Side-chain swaps in a nanobody against a bacterial ester cyclase

Target, a bacterial ester cyclase or one domain of it: MSVEENIKTVKKFYRLIEENKYDEVKNLCHPDFKFYSQVDTPLNSEQFIVQEKGHMDAFPGFTMRIHEIFARDDKVACYLIFEGVQTREFLGHPASGRKVRFSLMFMITLKDGKYIEKRAHYNTADILRLILPSNSGHAAK

Starting binder, a nanobody: QLQLVESGGGLVQAGGSMRLSCAASRNIINYLTGWHRQAPGKQRELVAKIYEDIIYYADSVKGRFTISRDNTKNTVYLQMNSLKVEDTAVYYCAAVNVFLGKTYWGQGTQVTVSS

Backbone model:
């Protein structure tokens, strides 16, 4: 697949996540897909979809905006901005009503137009600092 | 699998203090760890959480309870001061892997506050 086709696939992937179309997201995953969330213990496509949906469901109406995207050979790197309001449980923490905005970096490897590997990097502490305080001066009080 | 074992519960007079411990079977550095409680006839509720220097307390326990963690001992603590009868519950240790999202629970320890 060309670099241009790989970029289109990655853009489609994140659009489908925003649209809550996880069956179609799974169809973009190669059978041998491995997801690494900052650790060397991979998830397969079924495990990844369950985790991704569970995380995103905490922030209904969220956006994932591609800020930068680069591709070479079979690899696509992208820099995204996530924005959302936590209205459901996230990482065992009840709905805070708090807005989160943070950046993520992804390195994606494609094979035959499908995701075969995805590596994610973001700072979990950035998210937790926004949602764990129960009574910040920024909440509607 | 991560195993969590609570200890330190028991009977205490109102106004008294108690310290709970939660021993983890392995390293907890990548876990958001904390305490929940369940009073008779009530839903389990979050009490406190800790990850690195980030700490959360439920409004009902702020100023009275202190959560802490010793990563070298793989242990989470809950210091409970100025205890009230309404603090009576089974207290559960919980740990969530912040990268993988899976939650592990202890078996619980009973805390009973008598008036």
């Amino acid at each position: 697949m060309s670099v241009e086709e790989n970029i289109k696939t990655v853009k489609k992937f994140y659009r489908l996540i925003e649209e809550n179309k996880y069956d179609e997201v799974k169809n973009l995953c190669h059978p041998d897909f491995k997801f690494y969330s900052q650790v060397d213990t991979p998830l397969n496509s079924e495990q990844f979809i369950v985790q991704e949906k569970g995380h995103m469901d905490a922030f209904p109406g969220f956006t994932m905006r591609i800020h930068e995207i680069f591709a070479r050979d079979d690899k696509v790197a992208c820099y995204l901005i996530f924005e959302g309001v936590q209205t459901r449980e996230f990482l065992g923490h009840p709905a805070s009503g708090r807005k989160v905005r943070f950046s993520l970096m992804f390195m994606i490897t494609l094979k035959d137009g499908k995701y075969i590997e995805k590596r994610a990097h973001y700072n979990t502490a950035d998210i937790l600092r926004l949602i764990l305080p129960s009574n910040s001066g920024h909440a509607a009080k | 699998q991560l195993q969590l074992v609570e200890s330190g519960g028991g009977l205490v007079q109102a106004g008294g203090s108690m310290r709970l411990s939660c021993a983890a079977s392995r390293n907890i550095i990548n876990y958001l760890t904390g305490w929940h409680r369940q009073a008779p006839g009530k839903q389990r509720e979050l009490v406190a959480k800790i990850y690195e220097d980030i700490i959360y307390y439920a409004d009902s326990v702020k100023g009275r309870f202190t959560i802490s963690r010793d990563n070298t001992k793989n242990t989470v603590y809950l210091q409970m001061n100025s205890l009230k009868v309404e603090d009576t519950a089974v207290y559960y240790c919980a740990a969530v892997n912040v990268f993988l999202g899976k939650t592990y629970w202890g078996q619980g320890t009973q805390v009973t506050v008598s008036s």

The site combines two helices with neighboring loops. The binder's CDR2 loop lays Tyr51 and Ile54 against the helix bearing target Ala125 and Leu128. Its CDR3 loop reaches target Gln51 on the other helix and target Leu91 in a loop. Numbering is sequential along each chain and follows no antibody scheme; residues belong to the binder unless labeled as the target's.

All structures and outcomes here are model predictions, so experiments might show something different. Each candidate is made from the incumbent, the best design so far, and compared with it.

1. The pair p.Ile54Trp and p.Gly101His is predicted to be unfavorable for binding. The larger Trp54 reaches target His93 and Ser134 and hydrogen-bonds to the backbone of target Leu132, while His101 bonds to target His55. Tyr56 loses target His93, but the contacts, mostly gains, do not explain the setback. The starting design remains the incumbent.

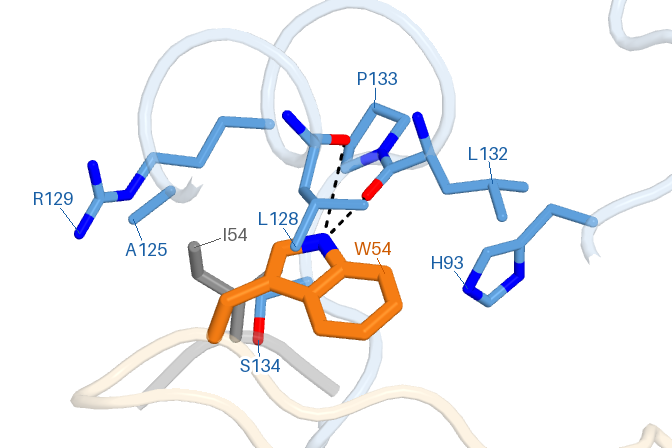
The p.Ile54Trp swap, old side chain gray and new orange, with target residues including His93, Leu128 and Leu132 in blue. Throughout, dashed lines are the polar contacts of just the one model drawn; only those that persist from model to model count as bonds in the text.

2. Predicted binding after p.Ile54Trp, p.Phe99Gln and p.Gly101His is better than that of the incumbent. Phe99 lay against target Ser37, Gln38 and Val39; in a shifted pose, Gln99 meets target Leu43 and hydrogen-bonds to target Gln51. Only this swap distinguishes candidates 1 and 2, so it makes the difference in this setting, perhaps because its amide anchors a pose that suits Trp54 and His101. All three swaps are kept.

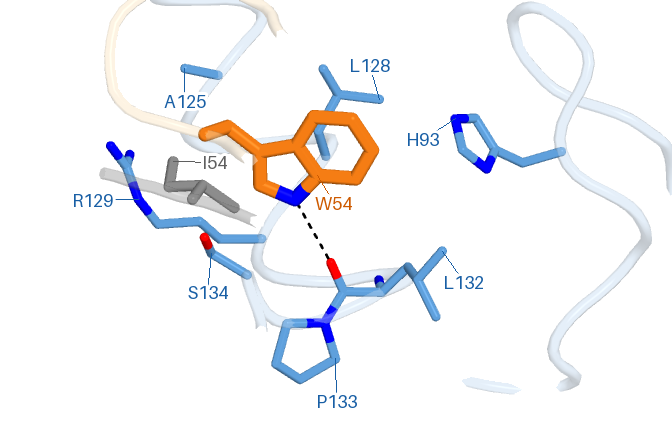
The p.Ile54Trp swap beside target His93, Leu128, Arg129 and Leu132.

3. The computed binding verdict on p.Asp53Trp, p.Val96Ile and p.Thr103Arg: improved. Position 53 trades a salt bridge with target Arg129 for packing against target Ala125 and Asp126. Ile96 stays on target Leu91, and Arg103 brushes target Glu89 and Gly92, where threonine made no lasting contact. Covering the helix with a broad indole may be worth more than the charge pair, though no swap is isolated. All three carry forward.

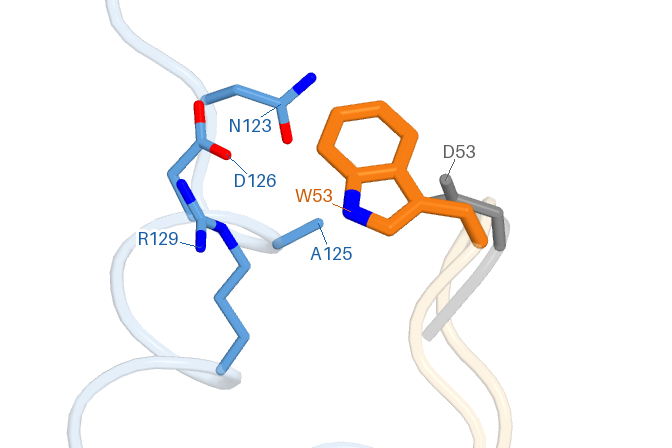
The p.Asp53Trp swap with target Asn123, Ala125, Asp126 and Arg129.

4. Together, p.Val98Ser and p.His101Tyr are strongly unfavorable for predicted binding. Serine keeps valine's contact with target Leu91 but loses target Thr124. Tyr101 retains histidine's partners and still bonds to target His55. Lost nonpolar packing or the bulkier ring may be responsible, although the contacts change little for so large a drop. Neither swap is kept.

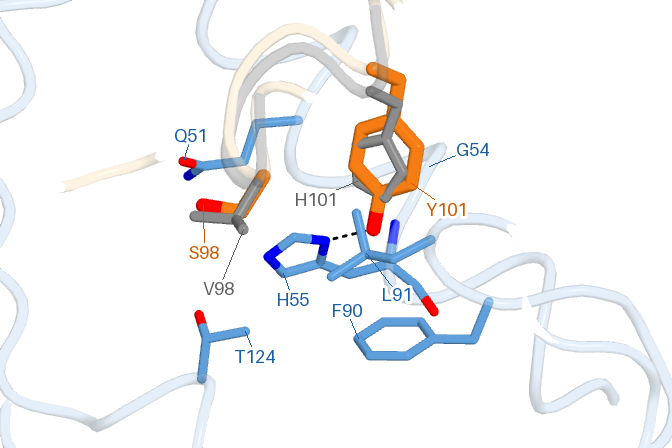
The p.His101Tyr and p.Val98Ser swaps with target His55, Leu91 and Thr124.

5. Modelled binding after p.Tyr51Leu, p.Tyr57Gln and p.Val98Asn is far worse than the incumbent's. Leu51 lacks tyrosine's contact with target Ala125, and Gln57 gives up target Asn135 and Ser136. Asn98 gains hydrogen bonds to target His55 and Thr124 but leaves target Leu91. The new polar bonds apparently cannot replace the packing of two rings and a valine.

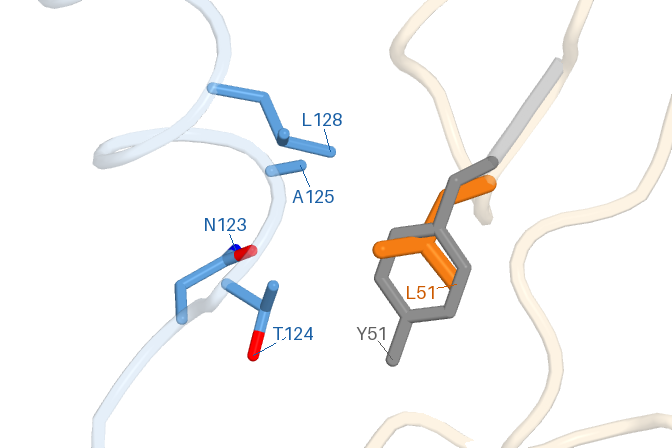
The p.Tyr51Leu swap with target Thr124, Ala125 and Leu128.

6. The predicted binding verdict on p.Ile29Lys, p.Trp53Phe and p.Leu100Asn: greatly worsened. The smaller Phe53 leaves target Ala125 and Asp126 and only grazes target Arg129. Asn100 loses leucine's packing against target Gln47, and Lys29 loses a faint contact with target Val39. Gln99 and His101 also shed hydrogen bonds, suggesting that the disturbance spreads along CDR3.

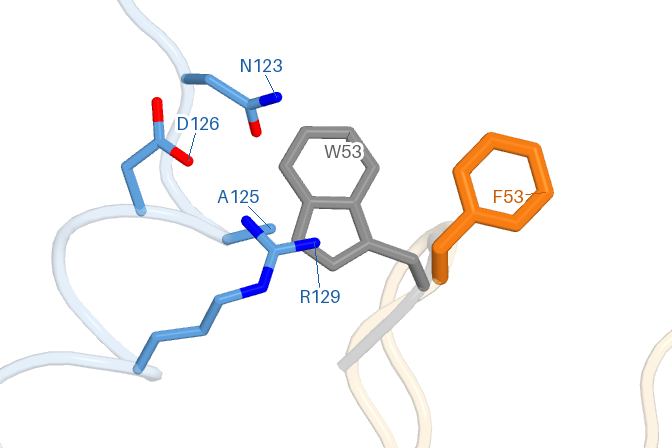
The p.Trp53Phe swap with target Ala125, Asp126 and Arg129.

7. The set p.Trp54Val, p.Gln99Glu and p.His101Ala is predicted to be highly unfavorable for binding. Of tryptophan's broad footprint, Val54 keeps only target Ala125. Glu99 turns from target Leu43 and Gln51 to target Ser37, and alanine cannot supply histidine's bond to target His55. The pose shifts, plausibly because both loops lose anchors at once.

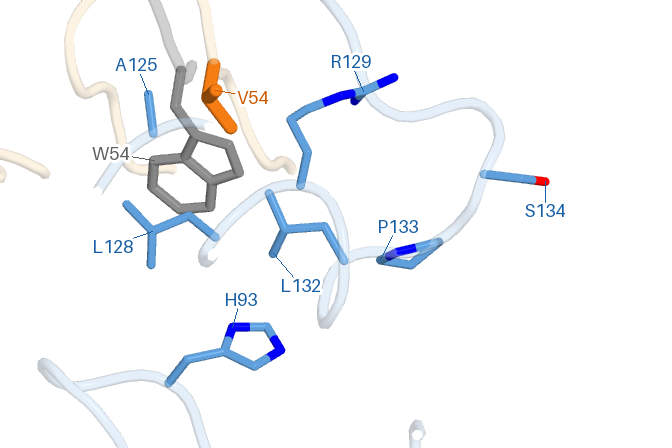
The p.Trp54Val swap with target His93, Ala125, Leu128 and Leu132.

8. Expected binding after p.Leu32Val and p.Asn97His is worse than that of the incumbent. Val32, in CDR1, settles against target Leu91, which leucine only skimmed, while position 97 remains marginal. Farther away, Lys49 moves its hydrogen bond from target His93 to target Gly92, and Trp54 loses its bond to target Leu132, so the cost may be indirect.

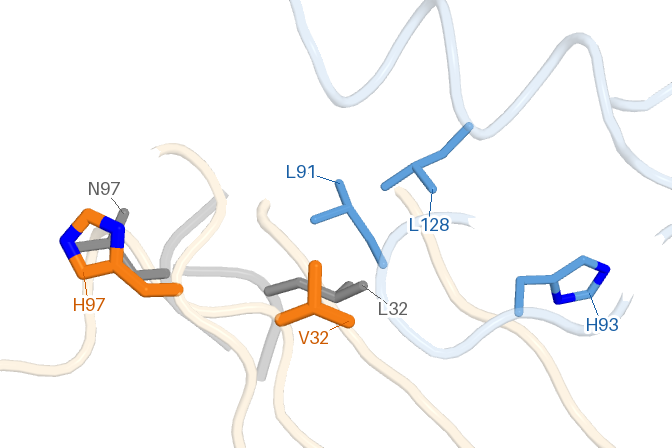
The p.Leu32Val and p.Asn97His swaps with target Leu91, His93 and Leu128.

9. The modelled binding verdict on p.Lys49Ala and p.Tyr56Gln: about steady. Alanine removes lysine's hydrogen bond and packing with target His93. Gln56 keeps tyrosine's contact with target Leu132 but not target Asn135. The lysine bond therefore seems dispensable, perhaps because a charged amine pays heavily to leave water. The incumbent is still candidate 3.

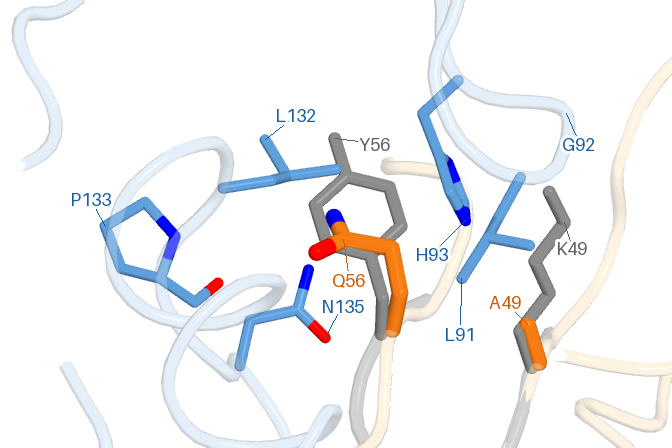
The p.Tyr56Gln and p.Lys49Ala swaps with target His93, Leu132 and Asn135.

10. Combining p.Ile29Leu, p.Asn30His and p.Tyr56Asn is strongly unfavorable for computed binding. In the incumbent, Ile29 and Asn30 hardly engage the target, whereas Tyr56 rests on target Leu132 and Asn135. Asparagine may be too short to do likewise, but the candidate has no reliable pose against which to check this idea.

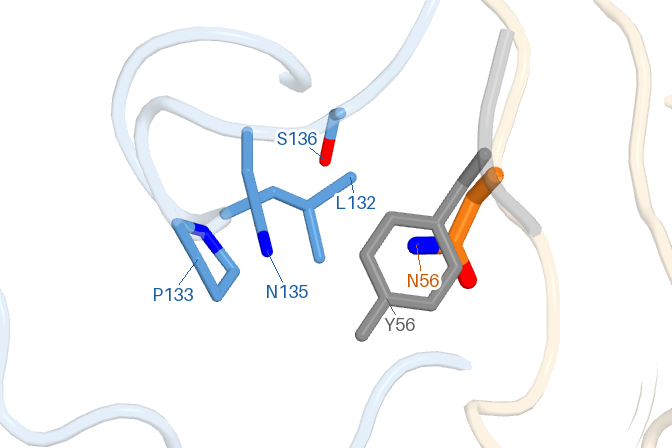
The p.Tyr56Asn swap with target Leu132, Pro133 and Asn135.

11. Predicted binding after p.Asn30Arg and p.Lys49Leu is far worse than the incumbent's. Arg30 gains only a glancing contact with target Thr41, and Leu49 rests on target His93 without lysine's hydrogen bond. The binder shifts, separating Tyr51, Trp53 and Trp54 from target Leu128, Ala125 and His93, respectively. This loosened aromatic packing is a likely cause.

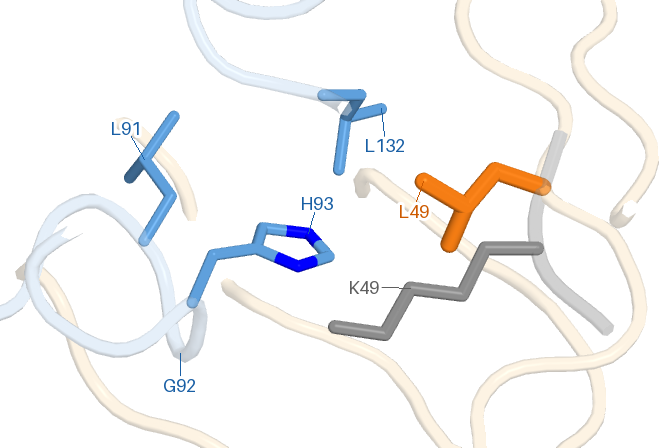
The p.Lys49Leu swap with target Leu91, Gly92 and His93.

12. The computed binding verdict on p.Glu52Asp, p.Trp54Pro and p.Val98Ile: sharply worsened. The shorter Asp52 loses a hydrogen bond to target Asn123, and Pro54 keeps none of tryptophan's contacts. In the altered pose, Ile98 holds target Leu91 but not target Thr124. Proline both removes the indole and constrains the backbone, which may unseat CDR2.

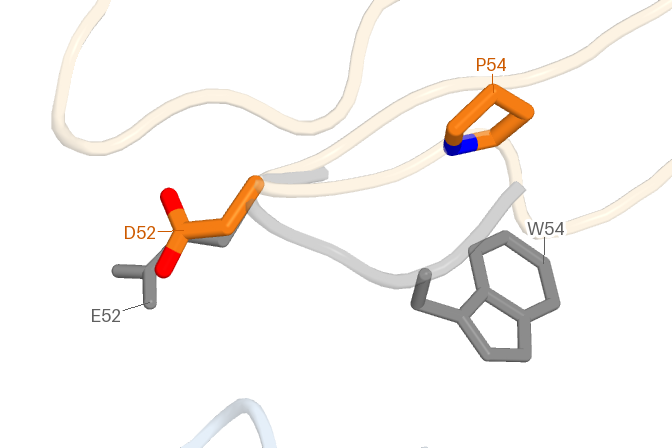
The p.Trp54Pro and p.Glu52Asp swaps, with the old binder laid onto the new pose.

13. The swaps p.Ile29Leu, p.Trp53Glu and p.Val98Asn are predicted to be very unfavorable for binding. No dependable pose emerges, so the new contacts are unknown. Trp53 had covered target Ala125 and Asp126, and glutamate there might be repelled by the aspartate. Asn98 brings a polar group where valine met target Leu91 and Thr124.

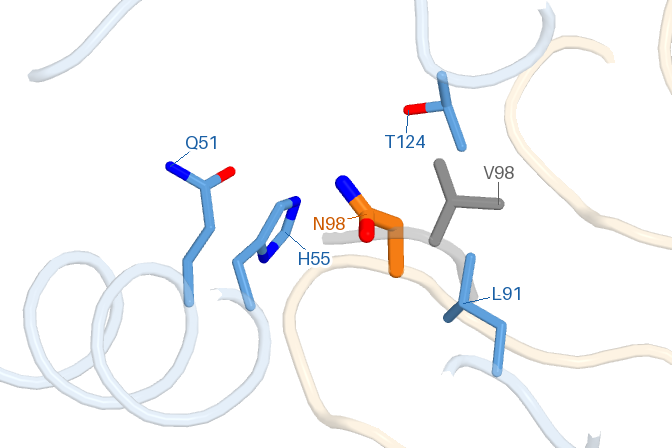
The p.Val98Asn swap, laid onto the earlier design's pose, with target His55, Leu91 and Thr124.

14. Modelled binding after p.Ile55Thr, p.Tyr57Phe and p.Val98Pro is far worse than that of the incumbent. Ile55 and Tyr57 had held the stretch from target Ser134 to Ser136 through packing and backbone hydrogen bonds. Threonine might weaken that packing, and proline might distort CDR3, but the binder's placement is too uncertain to tell.

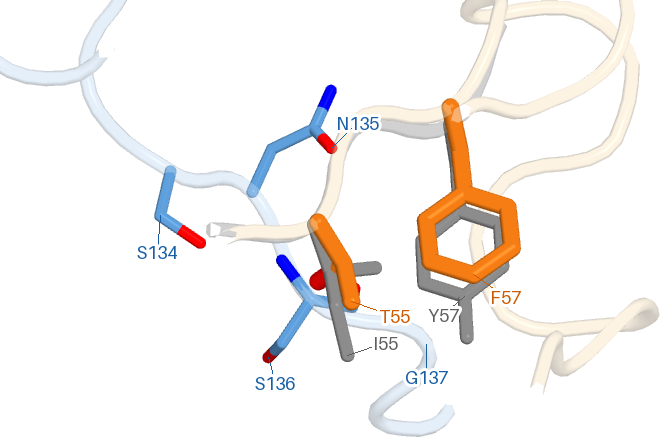
The p.Ile55Thr and p.Tyr57Phe swaps with target Ser134, Asn135 and Ser136.

15. The predicted binding verdict on p.Leu32Val and p.Lys49Leu: improved. Leu49 packs against target Gly92 and His93 without lysine's hydrogen bond, while Val32 stays peripheral. Tyr56 regains target His93, Val98 adds a backbone bond to target His55, and Trp54 moves its bond from the backbone of target Leu132 to that of target Leu128. These swaps appeared separately in the losing candidates 8 and 11, so either they complement each other or their earlier partners did the harm. Both join the incumbent.

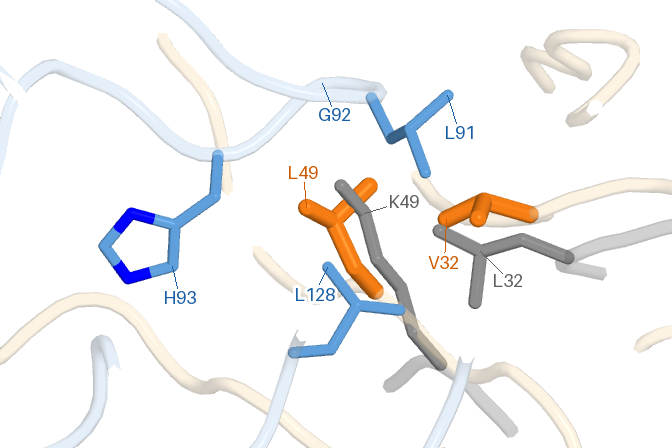
The p.Lys49Leu and p.Leu32Val swaps with target Leu91, Gly92, His93 and Leu128.

16. Together, p.Tyr51Gln, p.Tyr56Thr and p.Gln99Lys are highly unfavorable for expected binding. Tyr51 had covered target Thr124, Ala125 and Leu128, and Tyr56 had covered target His93 and Leu132. Smaller polar residues probably cover these surfaces less well, and lysine adds a charge where glutamine bonded to target Gln51. No trustworthy pose is available to confirm this.

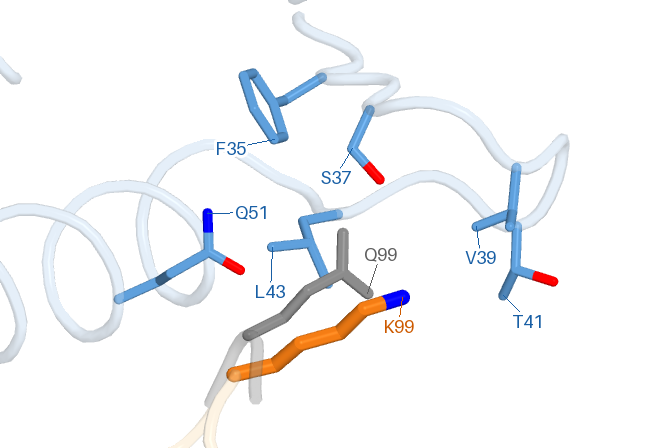
The p.Gln99Lys swap with target Ser37, Leu43 and Gln51.

17. Computed binding after p.Leu49Met, p.Val98Leu and p.Leu100His is far worse than the incumbent's. Leu49 had lain on target Gly92 and His93, Val98 on target Leu91 and Thr124, and Leu100 on target Gln47. Two replacements remain nonpolar, so shape may matter, as may the more polar His100. Without a settled pose, the cause stays open.

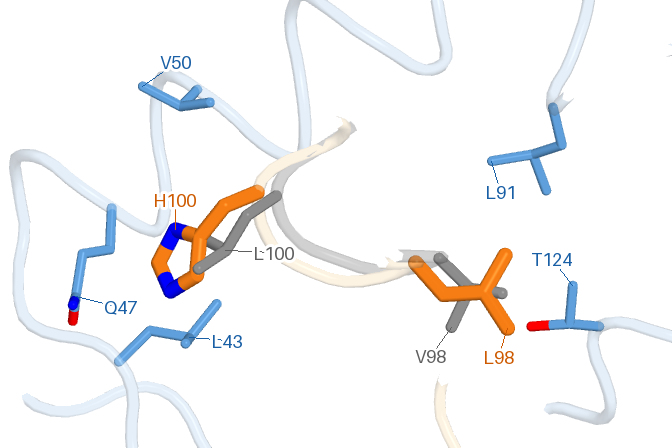
The p.Val98Leu and p.Leu100His swaps, laid onto the earlier design's pose, with target Gln47, Leu91 and Thr124.

18. The modelled binding verdict on p.Val32Trp, p.Leu100Ser and p.His101Phe: greatly worsened. Phenylalanine cannot reproduce histidine's side-chain hydrogen bonds to target His55, and serine offers less surface than leucine to target Gln47. Tryptophan may crowd target Leu91 and Leu128, which valine merely brushed. These explanations are tentative, since the candidate cannot be placed with confidence.

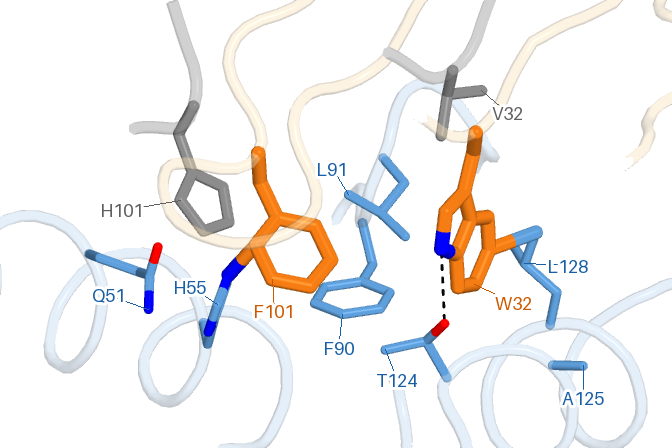
The p.His101Phe and p.Val32Trp swaps with target His55, Leu91 and Leu128.

The best design overall is candidate 15, which has a confidently modelled interface and is predicted to bind far better than the start. It carries p.Leu32Val, p.Lys49Leu, p.Asp53Trp, p.Ile54Trp, p.Val96Ile, p.Phe99Gln, p.Gly101His and p.Thr103Arg.

Its sequence: QLQLVESGGGLVQAGGSMRLSCAASRNIINYVTGWHRQAPGKQRELVALIYEWWIYYADSVKGRFTISRDNTKNTVYLQMNSLKVEDTAVYYCAAINVQLHKRYWGQGTQVTVSS

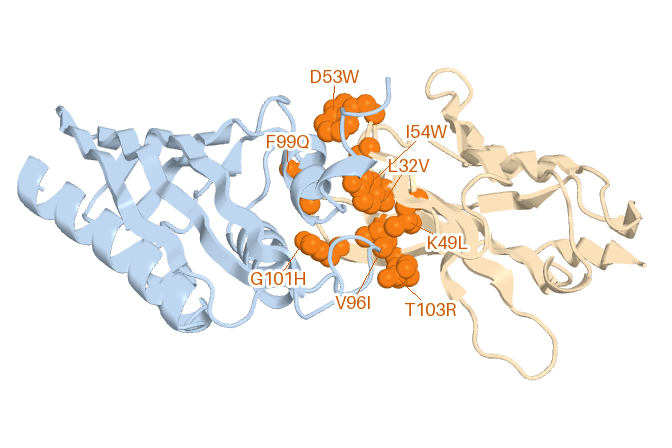
The whole final complex, target pale blue and binder pale orange, with side chains that differ from the start as orange spheres.

Against this target, the predictions favor an aromatic CDR2. Tyr51, Trp53 and Trp54 cover the helix from target Thr124 to Arg129, while Trp54 and Tyr56 meet target His93 and Leu132. Position 49 appears not to need a charge, and leucine serves well there when paired with Val32.

In CDR3, they favor branched nonpolar side chains, Ile96 and Val98, against target Leu91, and hydrogen-bonding ones, Gln99 and His101, against target Gln51 and His55. Leu100 covers target Gln47, and Arg103 forms a salt bridge with target Glu89.

The predictions disfavor candidates that shrink the rings at 51, 53 or 54, or that replace any of Val98, Gln99, Leu100 and His101, even with a similar residue. Because those swaps always come in groups, the warning applies more firmly to the patches than to any single position. Extra hydrogen bonds alone do not ensure better predicted binding, and the favored designs keep both loops packed against the target.